# Mutations in a minibinder against the Segatella copri head decoration protein

The target was the head decoration protein from Segatella copri.

Target sequence: MNQELKTTKKQIVFGEDSVIIQKWEGDIKGGRALDWTGVKDEVLYAGRVIVTDGKGTYKPLPIETDNYKALGTASDPLEHYKYAGVLYRSILNGEPAAIMTAGQVNKVAAKAANGADYPDAFLTAMPKIALVSDEDANKFDESDATMDKD

Starting binder sequence: SSSSSSKKRKEERFRRIMREKYGYSEDDIDEFLEKLNKNFPKYAPNLSLKELFELFAYFIKKKRRQ

In silico complex, binder last:
């Protein structure tokens, strides 16, 4: 276990947590045990939105199809949950969650890992988390990104 | 009409553009797609072509050690 974490080369192999989390600027002190109830994922990847009841429970925000579940829906179990941050490192069930509250996330890498774009409500609630993209992509013509259409 | 067919056309266009217009080696393109699909198999196929460009730019930047 520890060898895998220690032999993971930062930014040498594409698809690692350092591709998703480009800069850390603040976190919740200490790891947190997550409530995995109802979670079908085998791995929670860095960049996953984490929510809290404000009473010590932390939970990965469910992703339904291609969207993060909304907070504040009446009679929903997460109705009164609030955004806490994003995972700083990918984890398995039972591993402590490092929860980032300020920093920079590669928007596309997080989507590739977690399956959803960040909701506007999350970005509004967590203004110290910035979504970034690689400026070097500007060398590619935007017209090349078009698939066949009318 | 399956999404698998659409995703294959997207990948083929990505490879063609990167190889023929931007001159990247087939080896770099293959490595990128292999690692992307290995590390994020569930949702990487859903990325748009523009999103693939952005991730590829990052991948190449890291390989060149700028």
């Amino acid at each position: 276990m520890n060898q895998e974490l220690k032999t993971t080369k930062k930014q040498i192999v594409f698809g690692e947590d350092s591709v998703i989390i480009q800069k850390w600027e603040g976190d919740i002190k200490g790891g947190r045990a997550l409530d995995w109830t109802g979670v079908k994922d085998e791995v929670l990847y860095a960049g996953r939105v984490i929510v809290t009841d404000g009473k010590g429970t932390y939970k990965p925000l469910p992703i339904e199809t291609d969207n993060y579940k909304a907070l504040g829906t009446a009679s929903d179990p997460l109705e009164h949950y609030k955004y806490a941050g994003v995972l700083y490192r990918s984890i398995l069930n039972g591993e402590p969650a490092a929860i980032m509250t300020a920093g920079q996330v590669n928007k596309v890498a997080a989507k590739a890992a977690n399956g959803a774009d960040y909701p506007d409500a999350f970005l509004t609630a967590m203004p110290k988390i910035a979504l970034v993209s690689d400026e070097d992509a500007n060398k590619f013509d935007e017209s090349d990104a078009t698939m066949d259409k009318d | 009409s399956s999404s698998s067919s659409s995703k294959k056309r997207k990948e083929e266009r990505f490879r063609r553009i990167m190889r023929e217009k931007y001159g990247y080696s087939e080896d770099d393109i293959d490595e990128f797609l292999e690692k992307l699909n290995k590390n994020f198999p569930k949702y990487a196929p859903n990325l748009s072509l523009k999103e693939l460009f952005e991730l590829f730019a990052y991948f190449i930047k890291k390989k060149r050690r700028q």

All structures and outcomes below were predicted computationally, and none has been tested by experiment.

## Round 1: F40->M + F53->Y

According to the model, F40->M + F53->Y likely weakened binding greatly. Binder F40, in the loop after helix 2, had rested against target G15, I20, A112 and A113, while F53 in helix 3 met target F140, D144 and A145. The variant could not be placed reliably, so neither mutation could be blamed alone. The starting binder remained the working design.

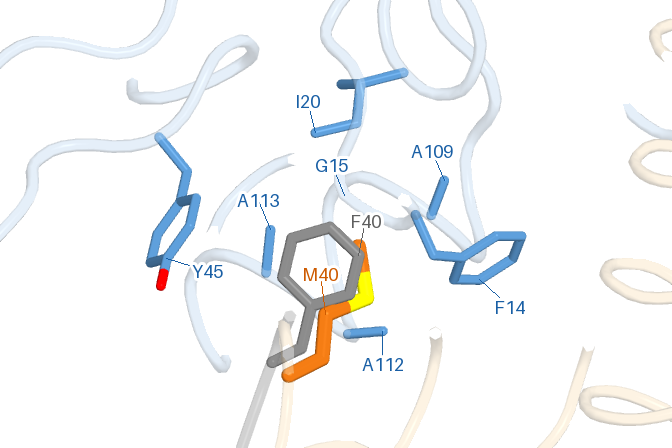
F40->M near target G15, I20, A112 and A113, with the old side chain gray, the new one orange and target residues blue. In every panel, a dashed line is a polar contact in that particular model; the text goes by what most predictions agree on, which may be fewer bonds.

## Round 2: K10->I + F32->L + L36->A

The K10->I + F32->L + L36->A mutant was classed as strongly affinity-reducing in the prediction and was dropped. Binder K10 in helix 1 had touched target M147. In helix 2, F32 had leaned on target F14 and L36 had grazed it. No dependable complex emerged, perhaps because shrinking both helix 2 residues removed hydrophobic cover from that target ring.

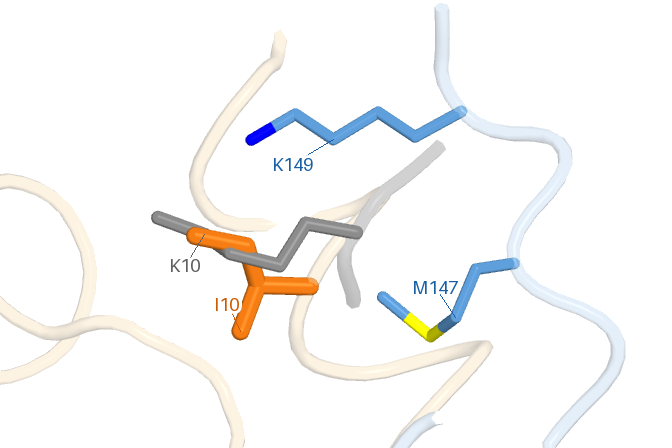
K10->I beside target M147 and K149.

## Round 3: Y43->N + K62->R

The Y43->N + K62->R variant was predicted to bind less tightly than the working design and was not kept. In the binder loop, N43 hydrogen-bonded to the backbone of target A112 and A113 but gave up the tyrosine's contact with target N114. Binder R62, in helix 3, reached target E16 and S18, where lysine had made no lasting contact. These polar gains may have been outweighed by binder L47 losing target V108 and K111.

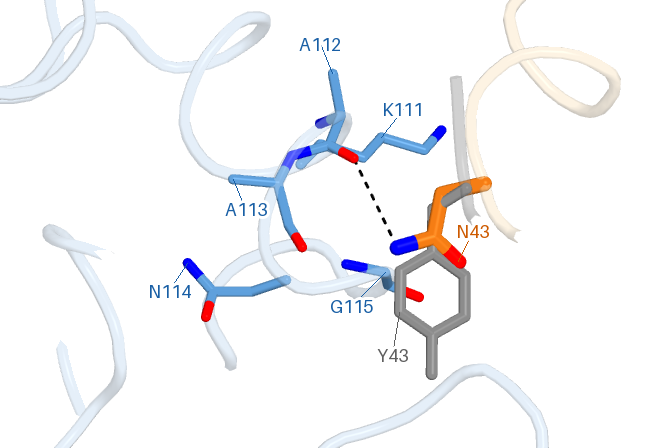
Y43->N with target A112, A113, N114 and G115.

## Round 4: N46->K + A57->L + K62->R

As modelled, N46->K + A57->L + K62->R appeared to enhance binding, and the variant became the working design. Binder loop residue N46 had only brushed target D66, whereas lysine formed a salt bridge with it. L57 in helix 3 kept alanine's partners, target D136 and A137, with more hydrophobic surface, and R62 just grazed target S18. Binder L49 and K50 gained target F140, although K10 and R13 lost contacts. The new charge pair and closer helix 3 packing were plausible causes, but were not separated.

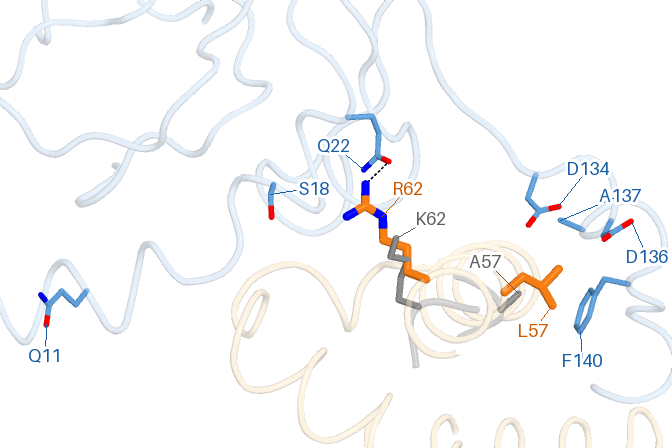
A57->L and K62->R with target S18, D136, A137 and F140.

## Round 5: F40->M + F53->W + E54->K

Carrying F40->M + F53->W + E54->K, the binder was expected to attach far less firmly. Its position on the target became uncertain, and the mutations were discarded. Binder E54 in helix 3 had hydrogen-bonded to the backbone of target D134, a role that a positive side chain would probably fill poorly. Tryptophan may also have crowded target A137 and F140. This was the second large predicted loss involving M40.

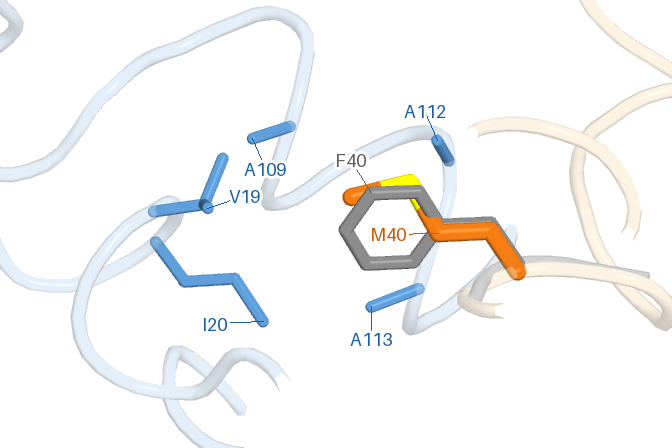
F40->M near target I20, A112 and A113, with the variant superimposed on the earlier design's pose.

## Round 6: Y43->F + A44->V + F53->M

Y43->F + A44->V + F53->M was likely a major setback for binding and was set aside. Binder Y43 had lain against target N114 and G115, loop neighbour A44 had skimmed target A112, and F53 had met target A137 and F140. With no trustworthy arrangement to inspect, crowding by the branched valine and loss of the ring at 53 were both possible explanations.

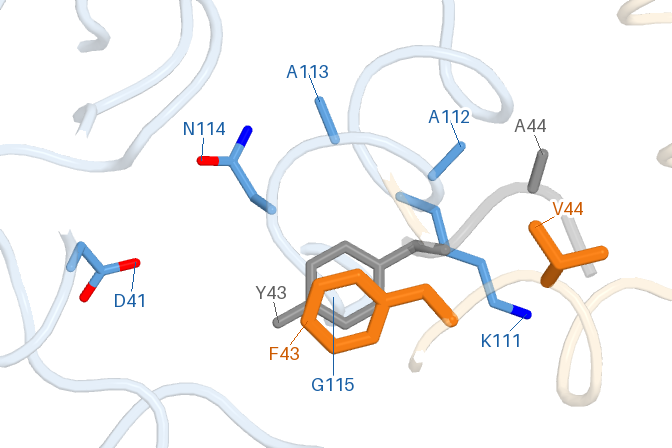
Y43->F and A44->V beside target A112, N114 and G115.

## Round 7: R13->Y + F53->H

The model indicated that R13->Y + F53->H likely diminished binding, so the working design stood. In binder helix 1, Y13 traded arginine's salt bridge with target D148 for hydrogen bonds to the target backbone at D144 and T146 and a contact with M147. Binder H53 still touched target A137 and F140, but L49 lost F140. Despite gains elsewhere, the missing charge pair or a more polar ring in this hydrophobic spot may have been costly.

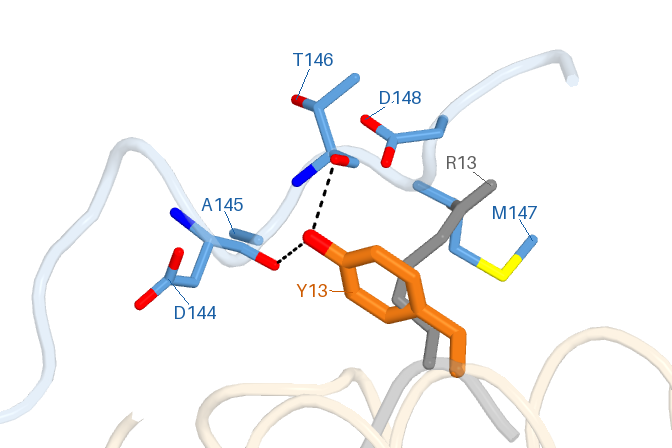
R13->Y with target D144, T146, M147 and D148.

## Round 8: Y43->D + F53->Y

The Y43->D + F53->Y mutant was predicted to be affinity-enhancing and became the working design. Binder D43 retained the contacts with target N114 and G115, so they did not require a ring. Binder Y53 kept target A137 and F140 and added K139, while L47 lost target V108. The longer reach of tyrosine may have helped, though the contacts explained little. Its presence here suggested that the loss in round 1 owed more to M40.

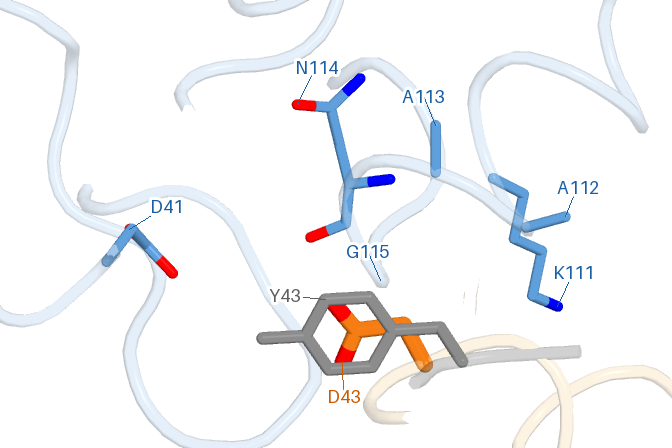
Y43->D with target K111, N114 and G115.

## Round 9: Y22->K + D43->N + Y58->I

The Y22->K + D43->N + Y58->I variant was computed to bind about as tightly as the working design and was not adopted. In binder helix 1, Y22 had touched target F140 and hydrogen-bonded to the backbone of K139 and D141; lysine instead paired with target D144. Binder N43 again bonded to the target backbone at A112 and A113. In helix 3, I58 found target F14 and V19, replacing tyrosine's glancing contacts. Gains and losses apparently balanced.

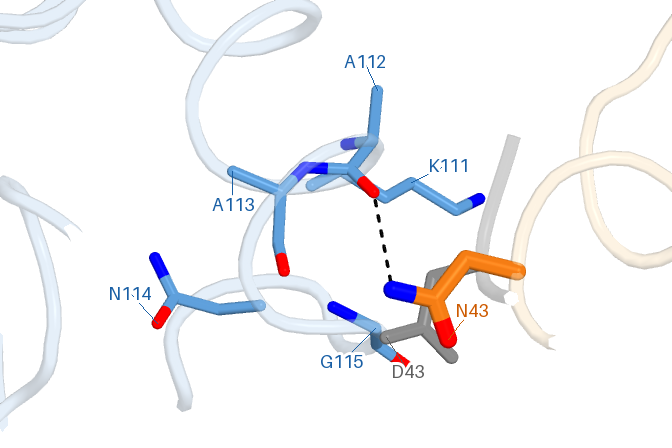
D43->N with target A112, A113, N114 and G115.

## Round 10: Y53->F + E54->Q

In the model, Y53->F + E54->Q appeared to impair binding severely, and it was rejected. Binder F53 held only target F140, losing A137 and K139. Binder Q54 stayed on target V108 and A137 but lost S133 and D134, including the backbone hydrogen bond. Because earlier working designs had carried F53, suspicion fell more on glutamine, whose neutral amide accepts hydrogen bonds less strongly than a carboxylate.

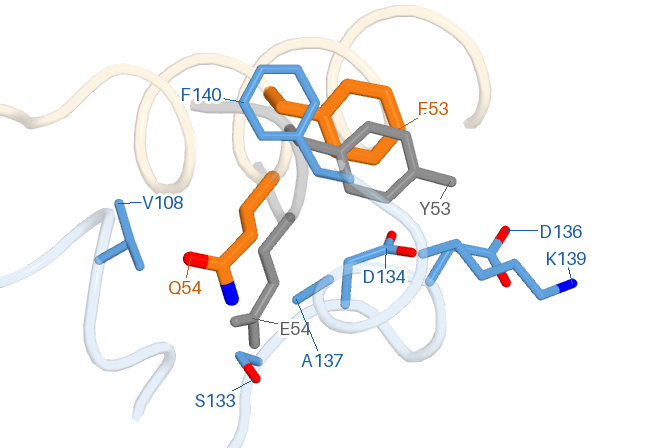
E54->Q and Y53->F with target V108, S133, D134, A137, K139 and F140.

## Round 11: K21->P + D43->P + E54->G

With K21->P + D43->P + E54->G, the binder was predicted to attach much less firmly, and the working design was retained. Binder K21 in helix 1 had formed a salt bridge with target D144 and a hydrogen bond to the backbone of D141. Neither proline kept a stable target contact, and G54 only skimmed target D134 and A137. Proline and glycine also tend to destabilize helices, which may have compounded the damage.

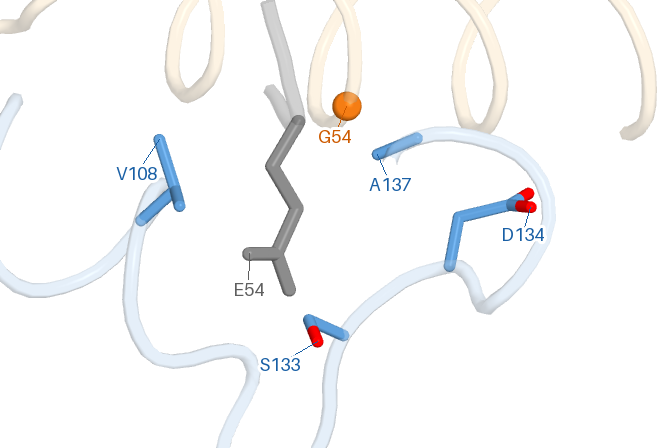
E54->G with target V108, S133, D134 and A137.

## Round 12: A44->E + R62->K

A44->E + R62->K was likely a large step back for binding and was not carried forward. Binder K62 exchanged arginine's hydrogen bond with target S18 for a salt bridge with E16. Binder E44 found no regular partner, while nearby N39 and F40 lost target Y45 and K42 lost target D41. This pattern suggested that a larger, charged residue at 44 had displaced the loop, although it was not tested alone.

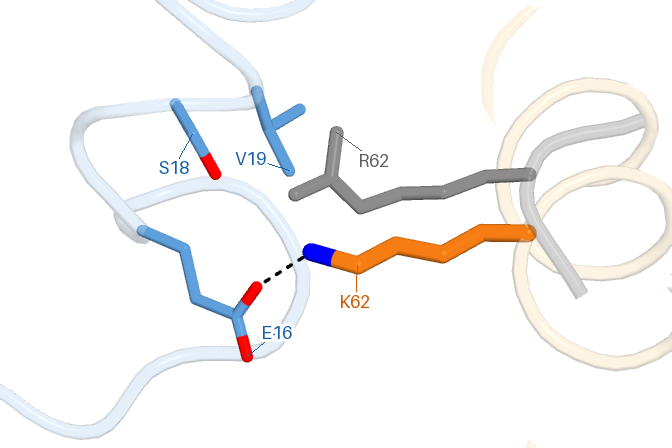
R62->K with target E16, S18 and V19.

## Round 13: K42->L + L47->A + E54->I

By the model's account, K42->L + L47->A + E54->I likely reduced binding sharply, and it was abandoned. The model settled on no clear binding mode. Leucine could not reproduce binder K42's salt bridge with target D41, alanine offered less surface than L47 to target K111 and A112, and isoleucine lacked E54's hydrogen-bonding group. Any of these could have contributed.

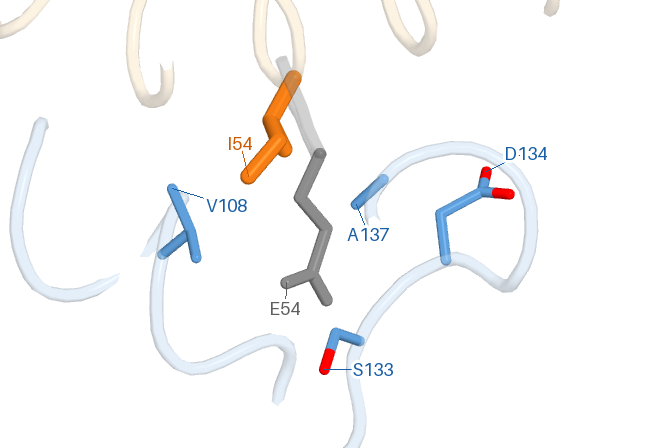
E54->I with target V108, S133, D134 and A137.

## Round 14: K21->Y + Y22->I + R62->K

The prediction classed K21->Y + Y22->I + R62->K as strongly affinity-reducing, leaving the working design unchanged. The variant's placement was unreliable. Binder K21 and Y22 had together engaged target K139, F140, D141 and D144. Unlike the lysine substitution at 22 in round 9, these mutations left neither position positively charged beside the acidic patch, which may have mattered.

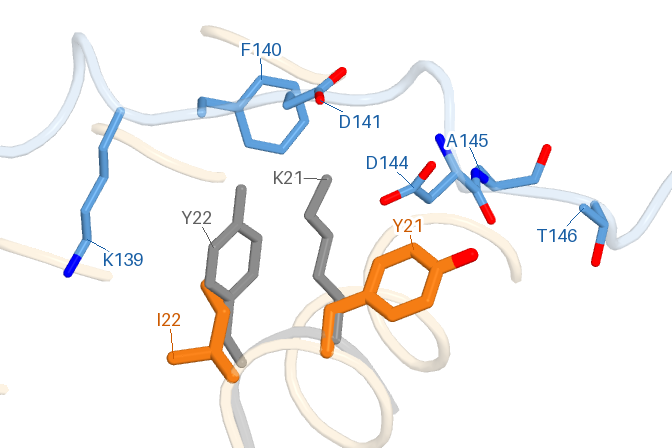
K21->Y and Y22->I near target F140, D141 and D144, with the variant overlaid on the earlier design's pose.

## Round 15: K42->Y + Y58->M

The K42->Y + Y58->M variant was expected to bind far less tightly than the working design and was discarded. Binder M58 settled against target V19 and N106, but Y42 lost the salt bridge with target D41 and gained no replacement. Binder F40 also lost target Y45, and D43 lost target N114. A loosened loop seemed the likelier cause.

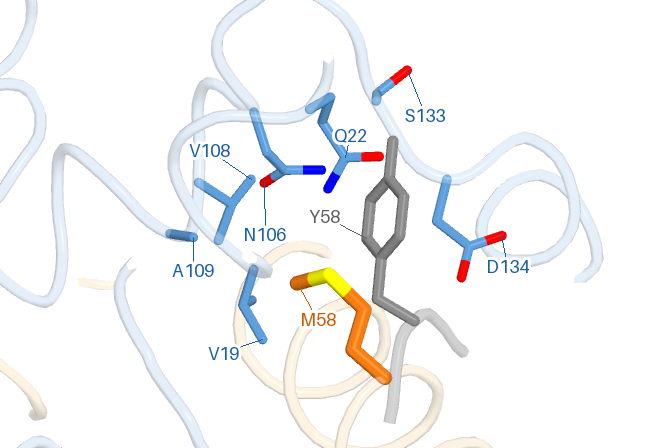
Y58->M with target V19, Q22, N106 and D134.

## Round 16: A44->K + E51->L + L55->I

When modelled, A44->K + E51->L + L55->I appeared to impair binding heavily and was not retained. No credible bound structure resulted. In binder helix 3, E51 had formed a salt bridge with target K111, and L55 had covered target V108 and A109. Leucine at 51 relieved a possible repulsion from target D117 but forfeited that bridge, and lysine again enlarged position 44.

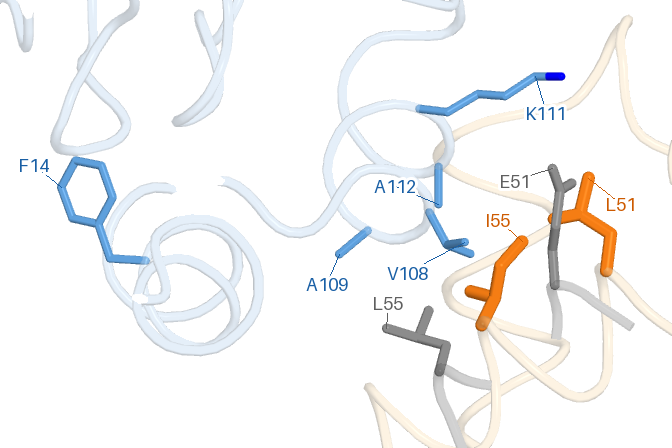
E51->L and L55->I with target V108, A109 and K111.

## Round 17: I17->L + K38->R

Carrying I17->L + K38->R, the binder was predicted to attach with about equal firmness, so the working design stayed. In binder helix 1, L17 kept target F140 and swapped A145 for D144. In helix 2, R38 only brushed target I12, as lysine had. Binder K50 replaced R13 as the salt-bridge partner of target E142. Both mutations preserved side-chain character, consistent with the lack of effect.

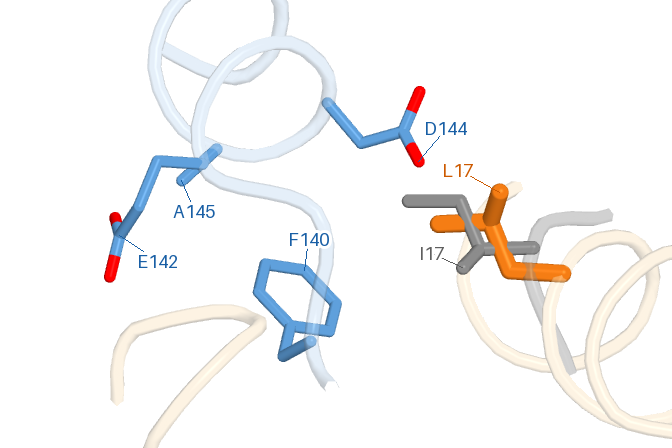
I17->L with target F140, D144 and A145.

## Round 18: I17->L + F40->Y

I17->L + F40->Y was likely an improvement in binding, and it became the working design. Binder Y40 kept target Y45, A112 and A113, left I20, and added a hydrogen bond to the backbone of G15. Binder L17 touched target D144, to which Y22 also gained a hydrogen bond. Since L17 had brought no net gain in round 17, the hydroxyl at 40 was a plausible contributor.

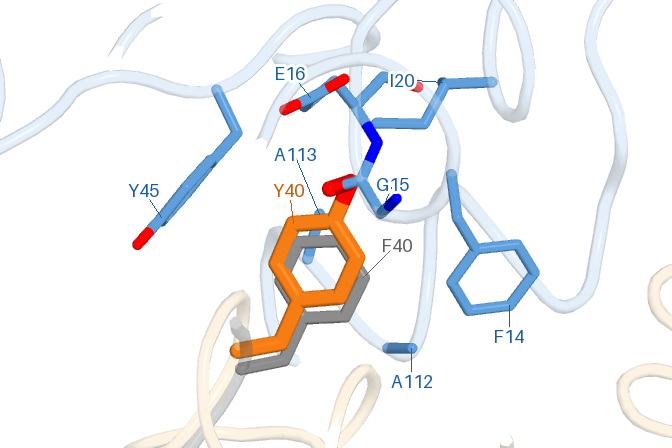
F40->Y with target G15, I20, Y45, A112 and A113.

## Round 19: Y40->F + Y58->W

The model suggested that Y40->F + Y58->W likely left binding about the same, and it was not adopted. Binder F40 lost the hydrogen bond to target G15 but contacted E16 and I20. Binder W58 lay against target Q22, N106, V132 and D134, where tyrosine had made only slight contact. Either the larger ring compensated for the missing hydroxyl, or that hydroxyl mattered little.

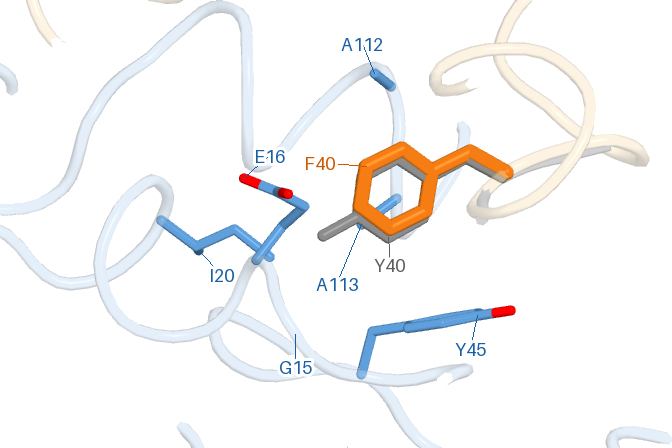
Y40->F with target G15, E16, I20, Y45, A112 and A113.

## Final design

The best design, from round 18, carried I17->L + F40->Y + Y43->D + N46->K + F53->Y + A57->L + K62->R. It was predicted to bind far better than the starting binder, with a confidently modelled interface.

Final binder sequence: SSSSSSKKRKEERFRRLMREKYGYSEDDIDEFLEKLNKNYPKDAPKLSLKELYELFLYFIKRKRRQ

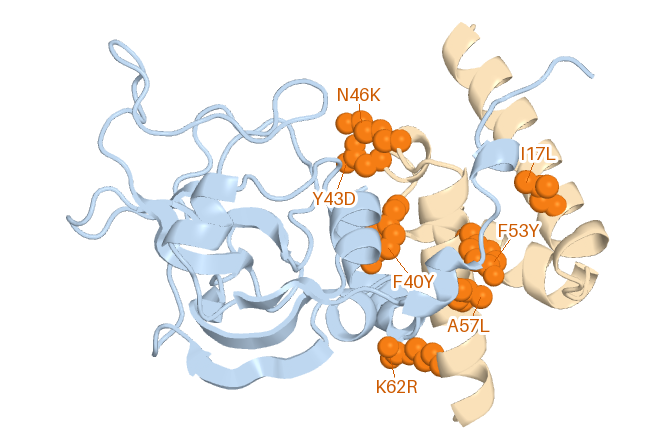
The whole final complex, with the target pale blue, the binder pale orange and side chains differing from the start as orange spheres.

## What the predictions favored

Because mutations were always combined, these preferences were inferred. The predictions favored aromatic residues at two binder positions: phenylalanine or tyrosine at 40, against target Y45, A112 and A113, and tyrosine or phenylalanine at 53, against target A137 and F140. Leucines at binder 47, 55 and 57 supplied hydrophobic contact around target V108 to A112 and at A137, while binder F32 and F59 covered target F14.

Complementary charges surrounded these contacts. Binder R13, K21, K42, K46 and K50 paired with target D148, D144, D41, D66 and E142, respectively, and binder E51 with target K111. Glutamate was favored at binder 54, where it hydrogen-bonded to the backbone of target D134, and arginine at 62 bonded to target S18. Binder positions 17, 38 and 58 appeared more tolerant, and 43 did not need a ring.

The changes to avoid were those that repeatedly accompanied large predicted losses: replacing binder E54, enlarging A44, removing the charge of K21 or K42, and putting methionine at 40.